Mutating a nanobody against a Burkholderiaceae glycoside hydrolase

The site on this Burkholderiaceae glycoside hydrolase family protein posed a problem of mixed chemistry. Its helices and loops carried nonpolar side chains, which favor burial, among charged ones, which are costly to bury without a partner. The binder was a 125-residue nanobody with three variable loops, CDR1 to CDR3. All structures and changes in binding came from computation, not measurement.

Target, possibly one domain of the protein: MNITLLEAELRRDEGTKYSPYIDSTGNQTIGVGRNMKANPIPKDWTFPLTDAQVNQLLAEDIQTACASLDRFLPWATAR

Starting nanobody: QVQLVESGGGLVQAGGSLRLACIASGRTFSILAAAWFRQAPGKEREFVAAIKLNNDKTYYGESVKGRFTISRDNAKNTVYLQMNRLKPEDTAVYFCAAIVAGRNTGPPLEKFHFWGQGTQVTVSS

Predicted complex (target, then binder):
Amino acid sequence: MNITLLEAELRRDEGTKYSPYIDSTGNQTIGVGRNMKANPIPKDWTFPLTDAQVNQLLAEDIQTACASLDRFLPWATAR
Amino acid sequence: QVQLVESGGGLVQAGGSLRLACIASGRTFSILAAAWFRQAPGKEREFVAAIKLNNDKTYYGESVKGRFTISRDNAKNTVYLQMNRLKPEDTAVYFCAAIVAGRNTGPPLEKFHFWGQGTQVTVSS
């Protein structure tokens, strides 16, 4: 997996937002496609976010997606 | 967005070995995990092995654990299945599958999004 290329592609597809907005599905969103209800940001952060904060959120979300596979892949072995 | 092509299948005697390859093309940077499944005639599709591409963590179906090894080569966008000590029960069409990152970041990623057409493995007694 090339994380740098993945991040660049997600930025292109999702755009990059430094303050909260409502996406096309009605979810409060920030950064690179981060759903703020499902994945809250730290309460002491203020808007607009810095580039470093947006990069942190994107890296965390990719890691969370990869970690979710640790539950799914064992489940798939039983099917 | 992603295409998967399997190769390396064929006829082999029991006790023998084969190495399958799954070559990915397209938006391969988006692949988070790859897996092998198999389906024998008249049976449901069975999970064989998987690998997470961020850390190379591997998972195996119980019937193949210790005999099969999944691995990958990042430079070639290829995932391998080394199959040793093959048994007639391993006869099946073997499919490569992939889980990819979507437009929304974060969990859940609970399905295989792309599948190859399969390669036949036949193990004679």

Residues were numbered sequentially along each chain, not by an antibody scheme. Each trial mutated the reference, the best nanobody up to that point, beginning with the starting sequence.

Trial 1. Arg27Ser + Phe29Trp + Lys52Ile changed CDR1 and CDR2. The reference had no reliable docking position, so the old residues had no assignable contacts. What this variant did to predicted binding was reduce it. Its placement was also uncertain, leaving the loss unexplained.

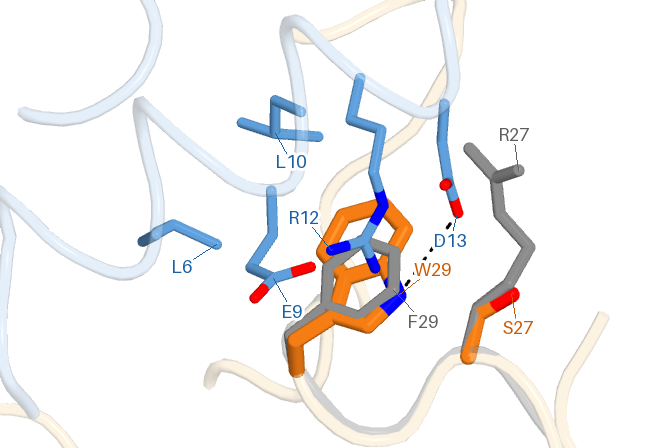
Phe29Trp and Arg27Ser near target Glu9, Arg12 and Asp13, with the old binder laid onto the new pose (old side chains gray, new orange, target residues blue). These views use one predicted model apiece and draw its polar contacts as dashes; only those that persist from model to model count as bonds in the text.

Trial 2. Gly106Tyr put an aromatic ring on a CDR3 glycine with no known partner. The effect on predicted binding was about neutral. The nanobody still lacked a credible pose, and the reference stayed.

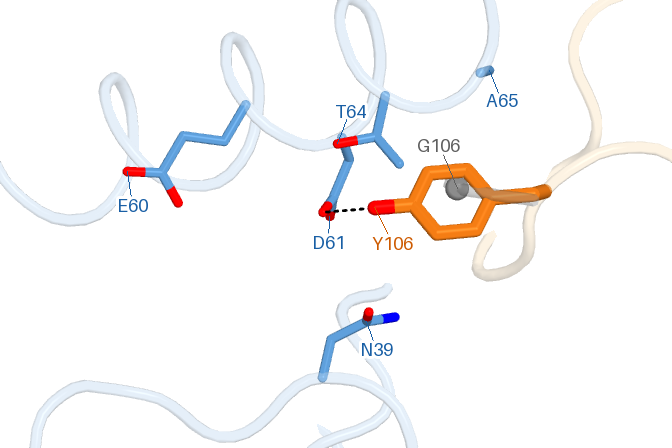
Gly106Tyr near target Asn39, Asp61 and Thr64.

Trial 3. Arg27Tyr + Tyr59Leu removed a CDR1 charge and a CDR2 phenol, neither with established contacts. Here the pair lowered computed binding. No trustworthy interface emerged to show why.

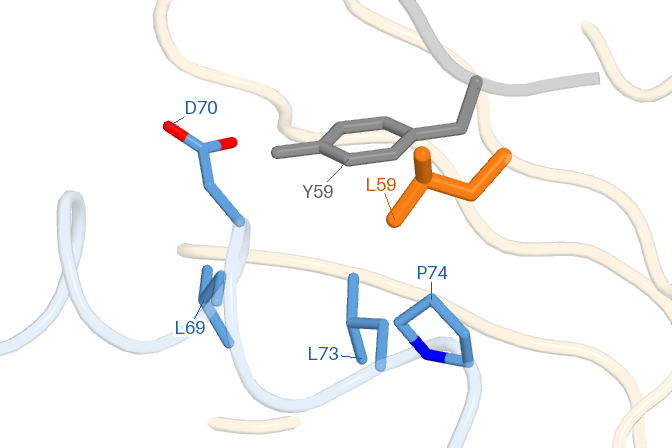
Tyr59Leu near target Asp70, Leu73 and Pro74.

Trial 4. Tyr59Asn + Leu109Tyr replaced the same tyrosine and a CDR3 leucine, whose partners were also unknown. Versus the reference, the variant was predicted to bind worse. Its position remained unresolved, and neither mutation could be singled out.

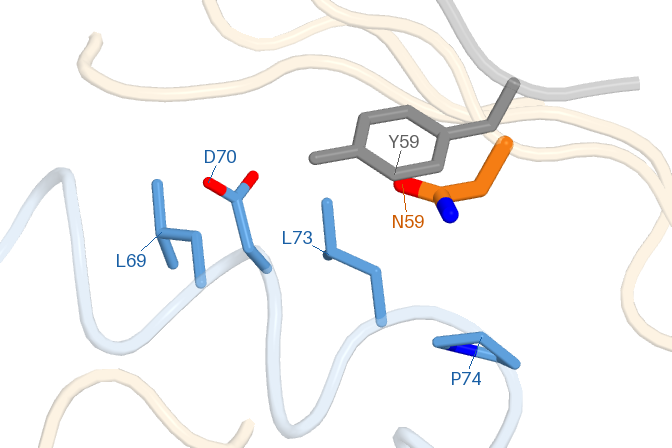
Tyr59Asn near target Leu69, Asp70 and Leu73.

Trial 5. Lys111Ile exchanged a CDR3 charge of undefined role for a branched hydrocarbon. As I read the prediction, it was a loss for binding. With no dependable pose, contacts offered no explanation.

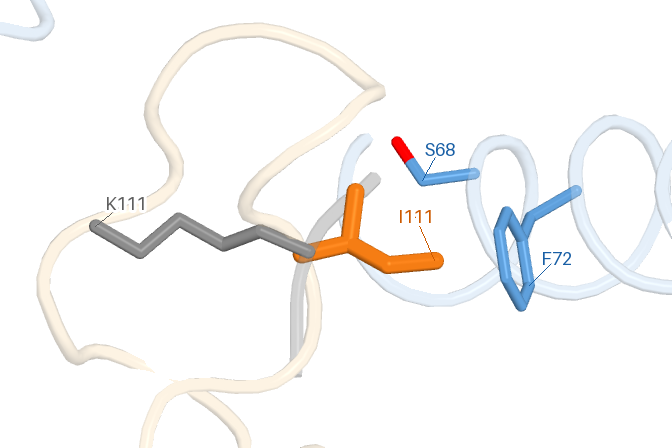
Lys111Ile near target Ser68 and Phe72, with the old binder laid onto the new pose.

Trial 6. Ala101Met lengthened a CDR3 side chain that had no assignable contacts. What this did to predicted binding was improve it greatly, and the variant became the reference. The nanobody now docked convincingly, with Met101 against target Leu10, Asp61, Ile62 and Ala65. A flexible, nonpolar chain probably reached into a largely hydrophobic patch that alanine was too short to fill.

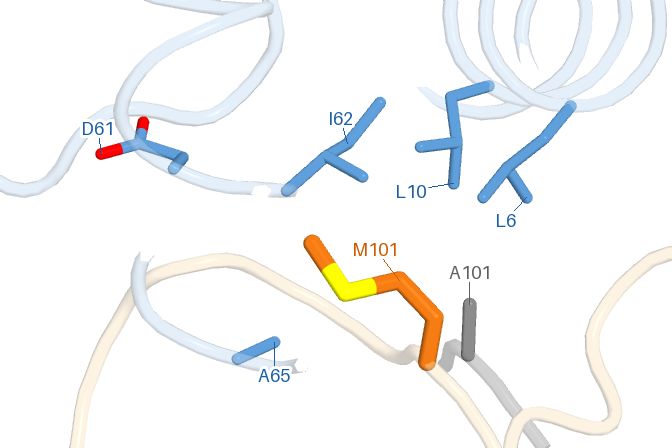
Ala101Met among target Leu10, Asp61, Ile62 and Ala65.

Trial 7. Phe29Ser + Gly102Arg replaced a CDR1 ring resting on target Glu9 and a CDR3 glycine without steady contact. The predicted effect on binding was positive, and both were kept. Ser29 hydrogen-bonded to target Glu9 and lay against Leu5, while Arg102 only grazed target Leu10. Binder Arg27 gained a salt bridge to target Glu9, though binder Tyr59 left target Thr77. Polar partners plausibly suited the glutamate better than a ring, but neither mutation was tested alone.

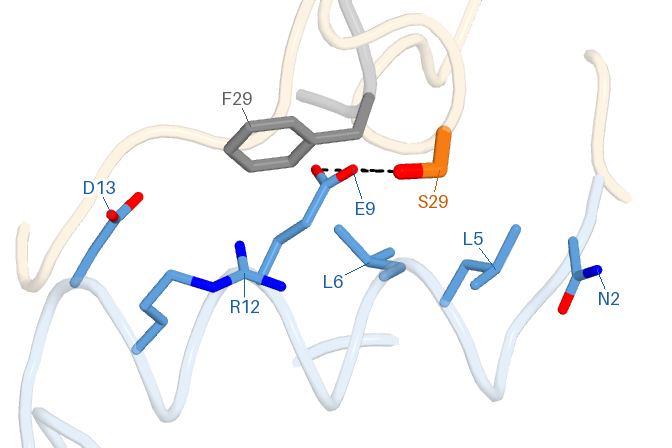
Phe29Ser beside target Leu5 and Glu9.

Trial 8. Met101Ala + Pro108Asp removed the methionine from its patch around target Leu10 and Ile62, along with a proline that brushed target Ser68. Here the mutations sharply lowered predicted binding. Ala101 only skimmed target Leu6 and Leu10, and Asp108 found no lasting partner. Binder Leu32 and Asn104 also lost packing, although Arg103 gained a salt bridge to target Asp23. Given trial 6, the vacated patch was the likely main cause.

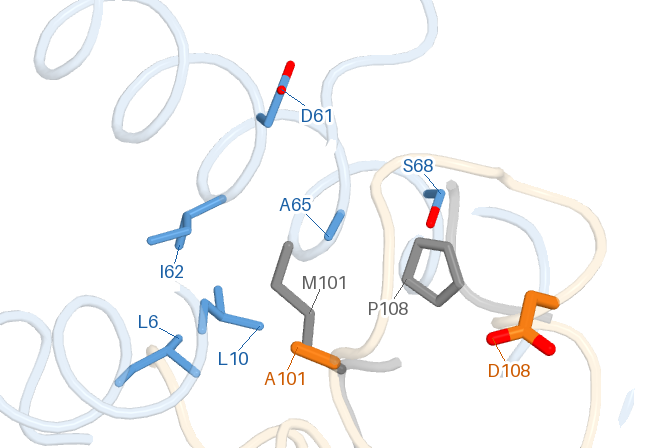
Met101Ala + Pro108Asp near target Leu10, Ile62, Ala65 and Ser68.

Trial 9. Lys52Ser + Leu53Trp + Pro108Asp altered CDR2 and CDR3. Lys52 had formed a salt bridge with target Asp70, hydrogen-bonded to the Cys66 backbone and lain across Leu69 and Leu73. Leu53 and Pro108 had lightly touched target Met1 and Ser68, respectively. Versus the reference, the variant bound worse in the model. Ser52 kept only faint contact with the leucines, and binder Phe47 lost contacts with target Ala76 and Arg79. Trp53 made a backbone hydrogen bond with target Met1 and Asp108 paired with target Arg71, but such gains apparently could not replace what was lost.

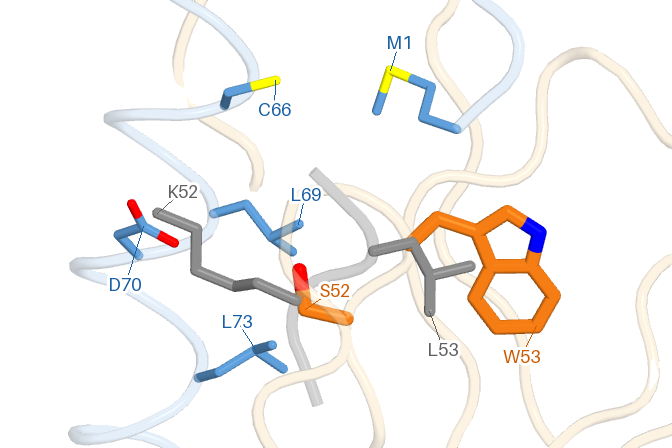
Lys52Ser + Leu53Trp near target Met1, Cys66 and Asp70.

Trial 10. Ala34Ser + Leu53Trp + Lys57Arg changed a CDR1 alanine without steady contact and CDR2 residues that grazed target Met1 and Asp70, respectively. I read the prediction as a gain for binding, and all three were carried forward. Arg57 formed a salt bridge with target Asp70, while Ser34 and Trp53 touched no more than their predecessors. Arginine's broad guanidinium group may have reached the carboxylate more readily than lysine, although its contribution was not isolated.

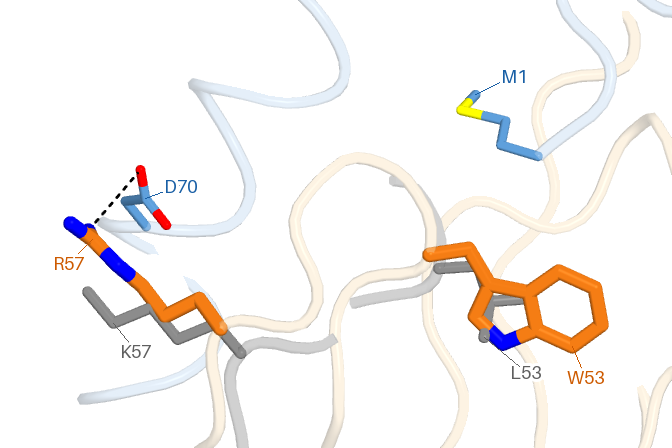
Lys57Arg + Leu53Trp near target Asp70 and Met1.

Trial 11. Tyr59Leu + Ile99Ala shrank two side chains. Tyr59 had hydrogen-bonded to target Asp70 and covered Leu73 and Pro74, and Ile99, in CDR3, had rested on target Leu69 and Phe72. What the pair did to computed binding was reduce it severely. Leu59 retained only target Leu73, and Ala99 scarcely reached the isoleucine's partners. Despite some new contacts elsewhere, losing both a hydrogen bond and nonpolar coverage probably explained the drop.

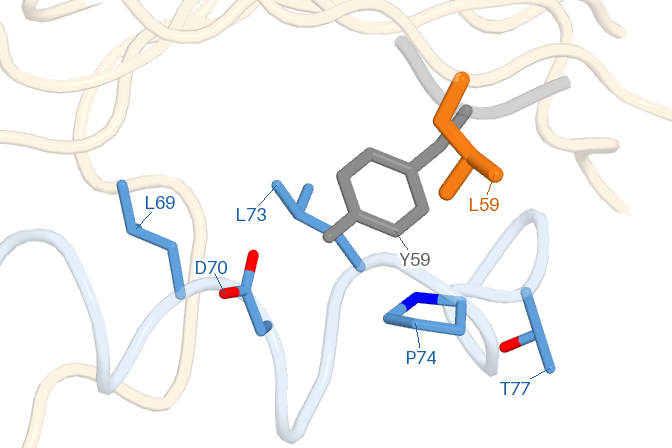
Tyr59Leu beside target Asp70, Leu73 and Pro74.

Trial 12. Leu32Val + Leu109Phe replaced CDR1 and CDR3 leucines that both sat against target Ala65. The effect on modelled binding was negative. Val32 lay against target Met1 and Leu69 instead, Phe109 spanned target Ala65 and Leu69, and binder Glu110 lost its packing on target Phe72. With several contacts gained, the interface did not clearly explain the decline.

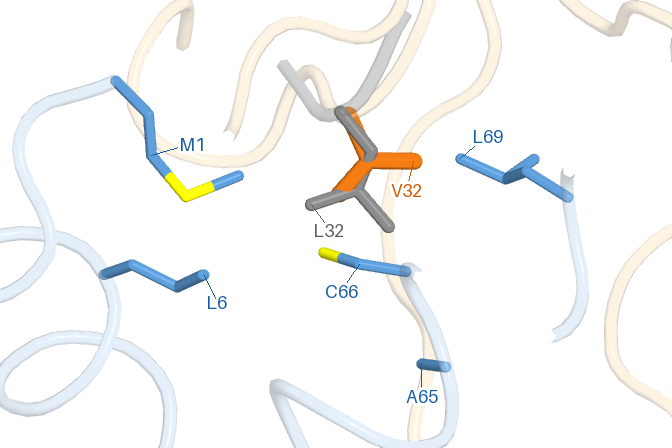
Leu32Val near target Met1, Ala65 and Leu69.

Trial 13. Lys52Ser + Thr105Leu replaced the lysine engaging target Cys66, Leu69, Asp70 and Leu73, and a CDR3 threonine resting on target Gly33. Here predicted binding fell steeply. Ser52 again lost the salt bridge and hydrogen bond, Leu105 made a backbone hydrogen bond to target Asn39, and binder Leu32, Phe47 and Ala50 lost packing. Together with trial 9, this suggested that the lysine's length and charge mattered, though it was never mutated alone.

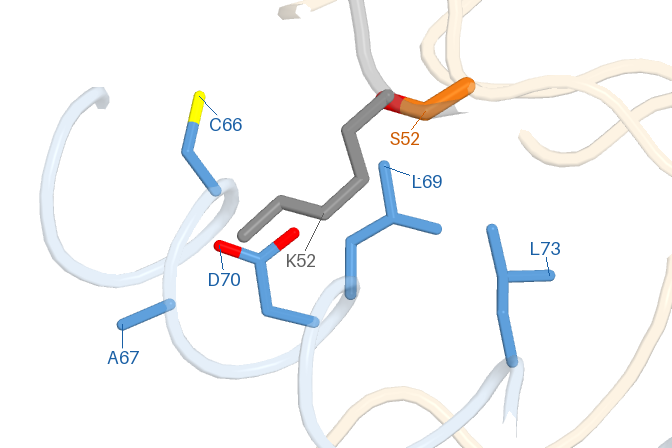
Lys52Ser near target Cys66, Leu69, Asp70 and Leu73.

Trial 14. Ala33Pro + Arg57Phe + Arg102Leu touched all three loops. Ala33 had brushed target Leu69 and Leu73, Arg57 had paired with target Asp70, and Arg102 had grazed target Leu10 and Asp13. Versus the reference, the variant was predicted to bind far worse, and it no longer docked reliably. Proline may have distorted CDR1, or losing positive charge beside acidic residues may have hurt; the causes could not be separated.

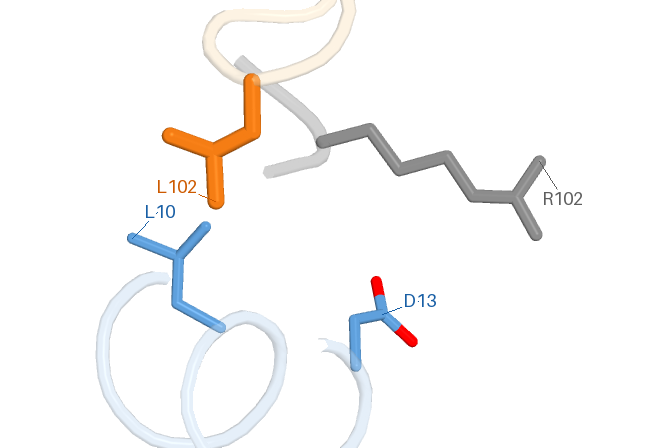
Arg102Leu near target Leu10 and Asp13, with the variant laid onto the earlier design's pose.

Trial 15. Tyr59Asn + Lys111Tyr replaced the tyrosine contacting target Asp70, Leu73 and Pro74, and a lysine just touching target Phe72. To my eye, the prediction was a heavy loss for binding. Asn59 merely skimmed target Leu73 and Thr77, and Tyr111 made no stable contact. Every variant lacking Tyr59 had fared worse, always with a second mutation present. Probably neither leucine nor asparagine could supply both its broad ring and its far-reaching hydroxyl.

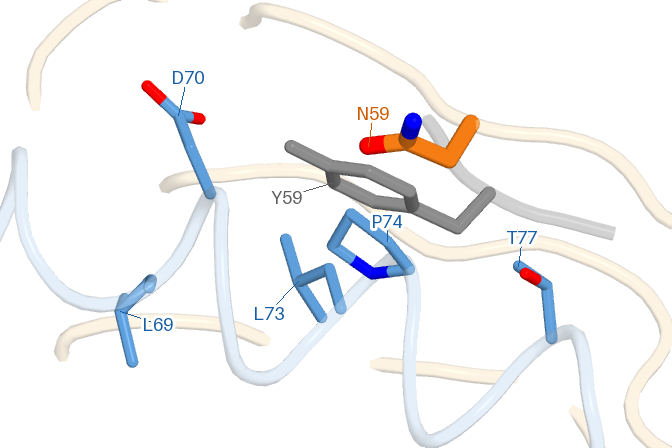
Tyr59Asn near target Asp70, Leu73, Pro74 and Thr77.

Trial 16. Gly106Ser + Glu110Leu changed a CDR3 glycine without steady contact and a glutamate lying against target Phe72. What this variant did to predicted binding was improve it, and both mutations were kept. Ser106 hydrogen-bonded to target Asn39, and Leu110 covered target Ser68, Leu69 and Phe72. Binder Ala33, Trp53 and Arg103 also gained contacts, while Lys52 lost target Leu73. Leucine likely suited this greasy surface better than a carboxylate, though serine may have shared the credit.

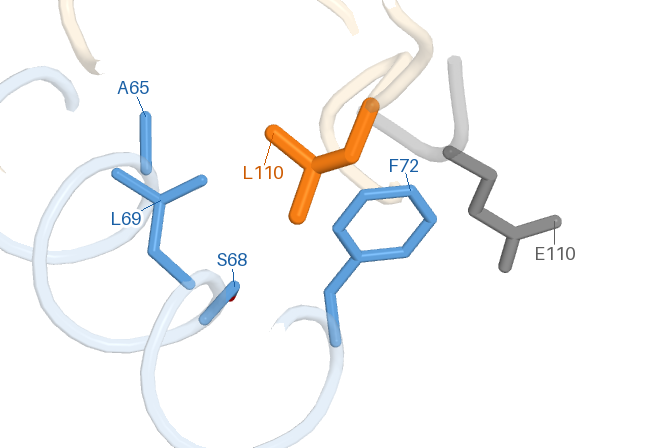
Glu110Leu beside target Ser68, Leu69 and Phe72.

The trial 16 design was the best overall, with a confidently modelled interface and far better predicted binding than the start. It carried Phe29Ser + Ala34Ser + Leu53Trp + Lys57Arg + Ala101Met + Gly102Arg + Gly106Ser + Glu110Leu.

Final nanobody: QVQLVESGGGLVQAGGSLRLACIASGRTSSILASAWFRQAPGKEREFVAAIKWNNDRTYYGESVKGRFTISRDNAKNTVYLQMNRLKPEDTAVYFCAAIVMRRNTSPPLLKFHFWGQGTQVTVSS

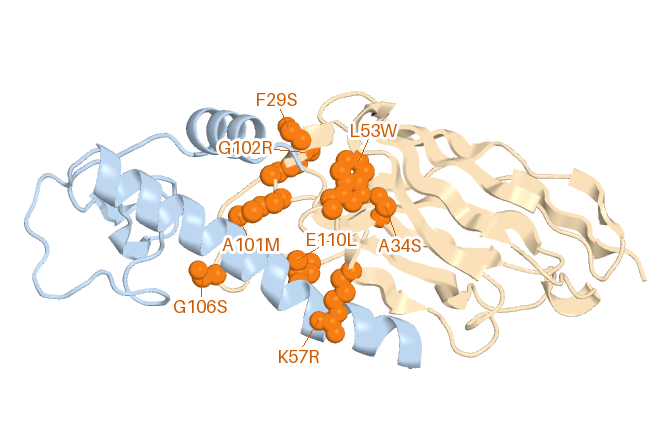
The final complex, with the target pale blue, the binder pale orange and side chains that differ from the start as orange spheres.

Overall, the predictions favored nonpolar coverage of two target patches. The one around Leu10, Ile62 and Ala65 suited a long side chain such as binder Met101, the only gain traced to a single mutation. The one around Leu69 and Phe72 suited binder Ile99 and Leu110.

The target's acidic residues favored positive or hydrogen-bonding partners. Target Asp70 was met by binder Lys52, Arg57 and Tyr59, whose ring also covered target Leu73 and Pro74. Target Glu9 was met by binder Arg27 and Ser29. In the final model, binder Arg103, Asn104 and Ser106 added polar links to target Glu14, Asp61 and Asn39, respectively.

Mostly through combined mutations, the predictions argued against shortening binder positions 52, 59, 99 or 101, or removing the positive charges facing target Asp70. New contacts elsewhere did not make up for those losses.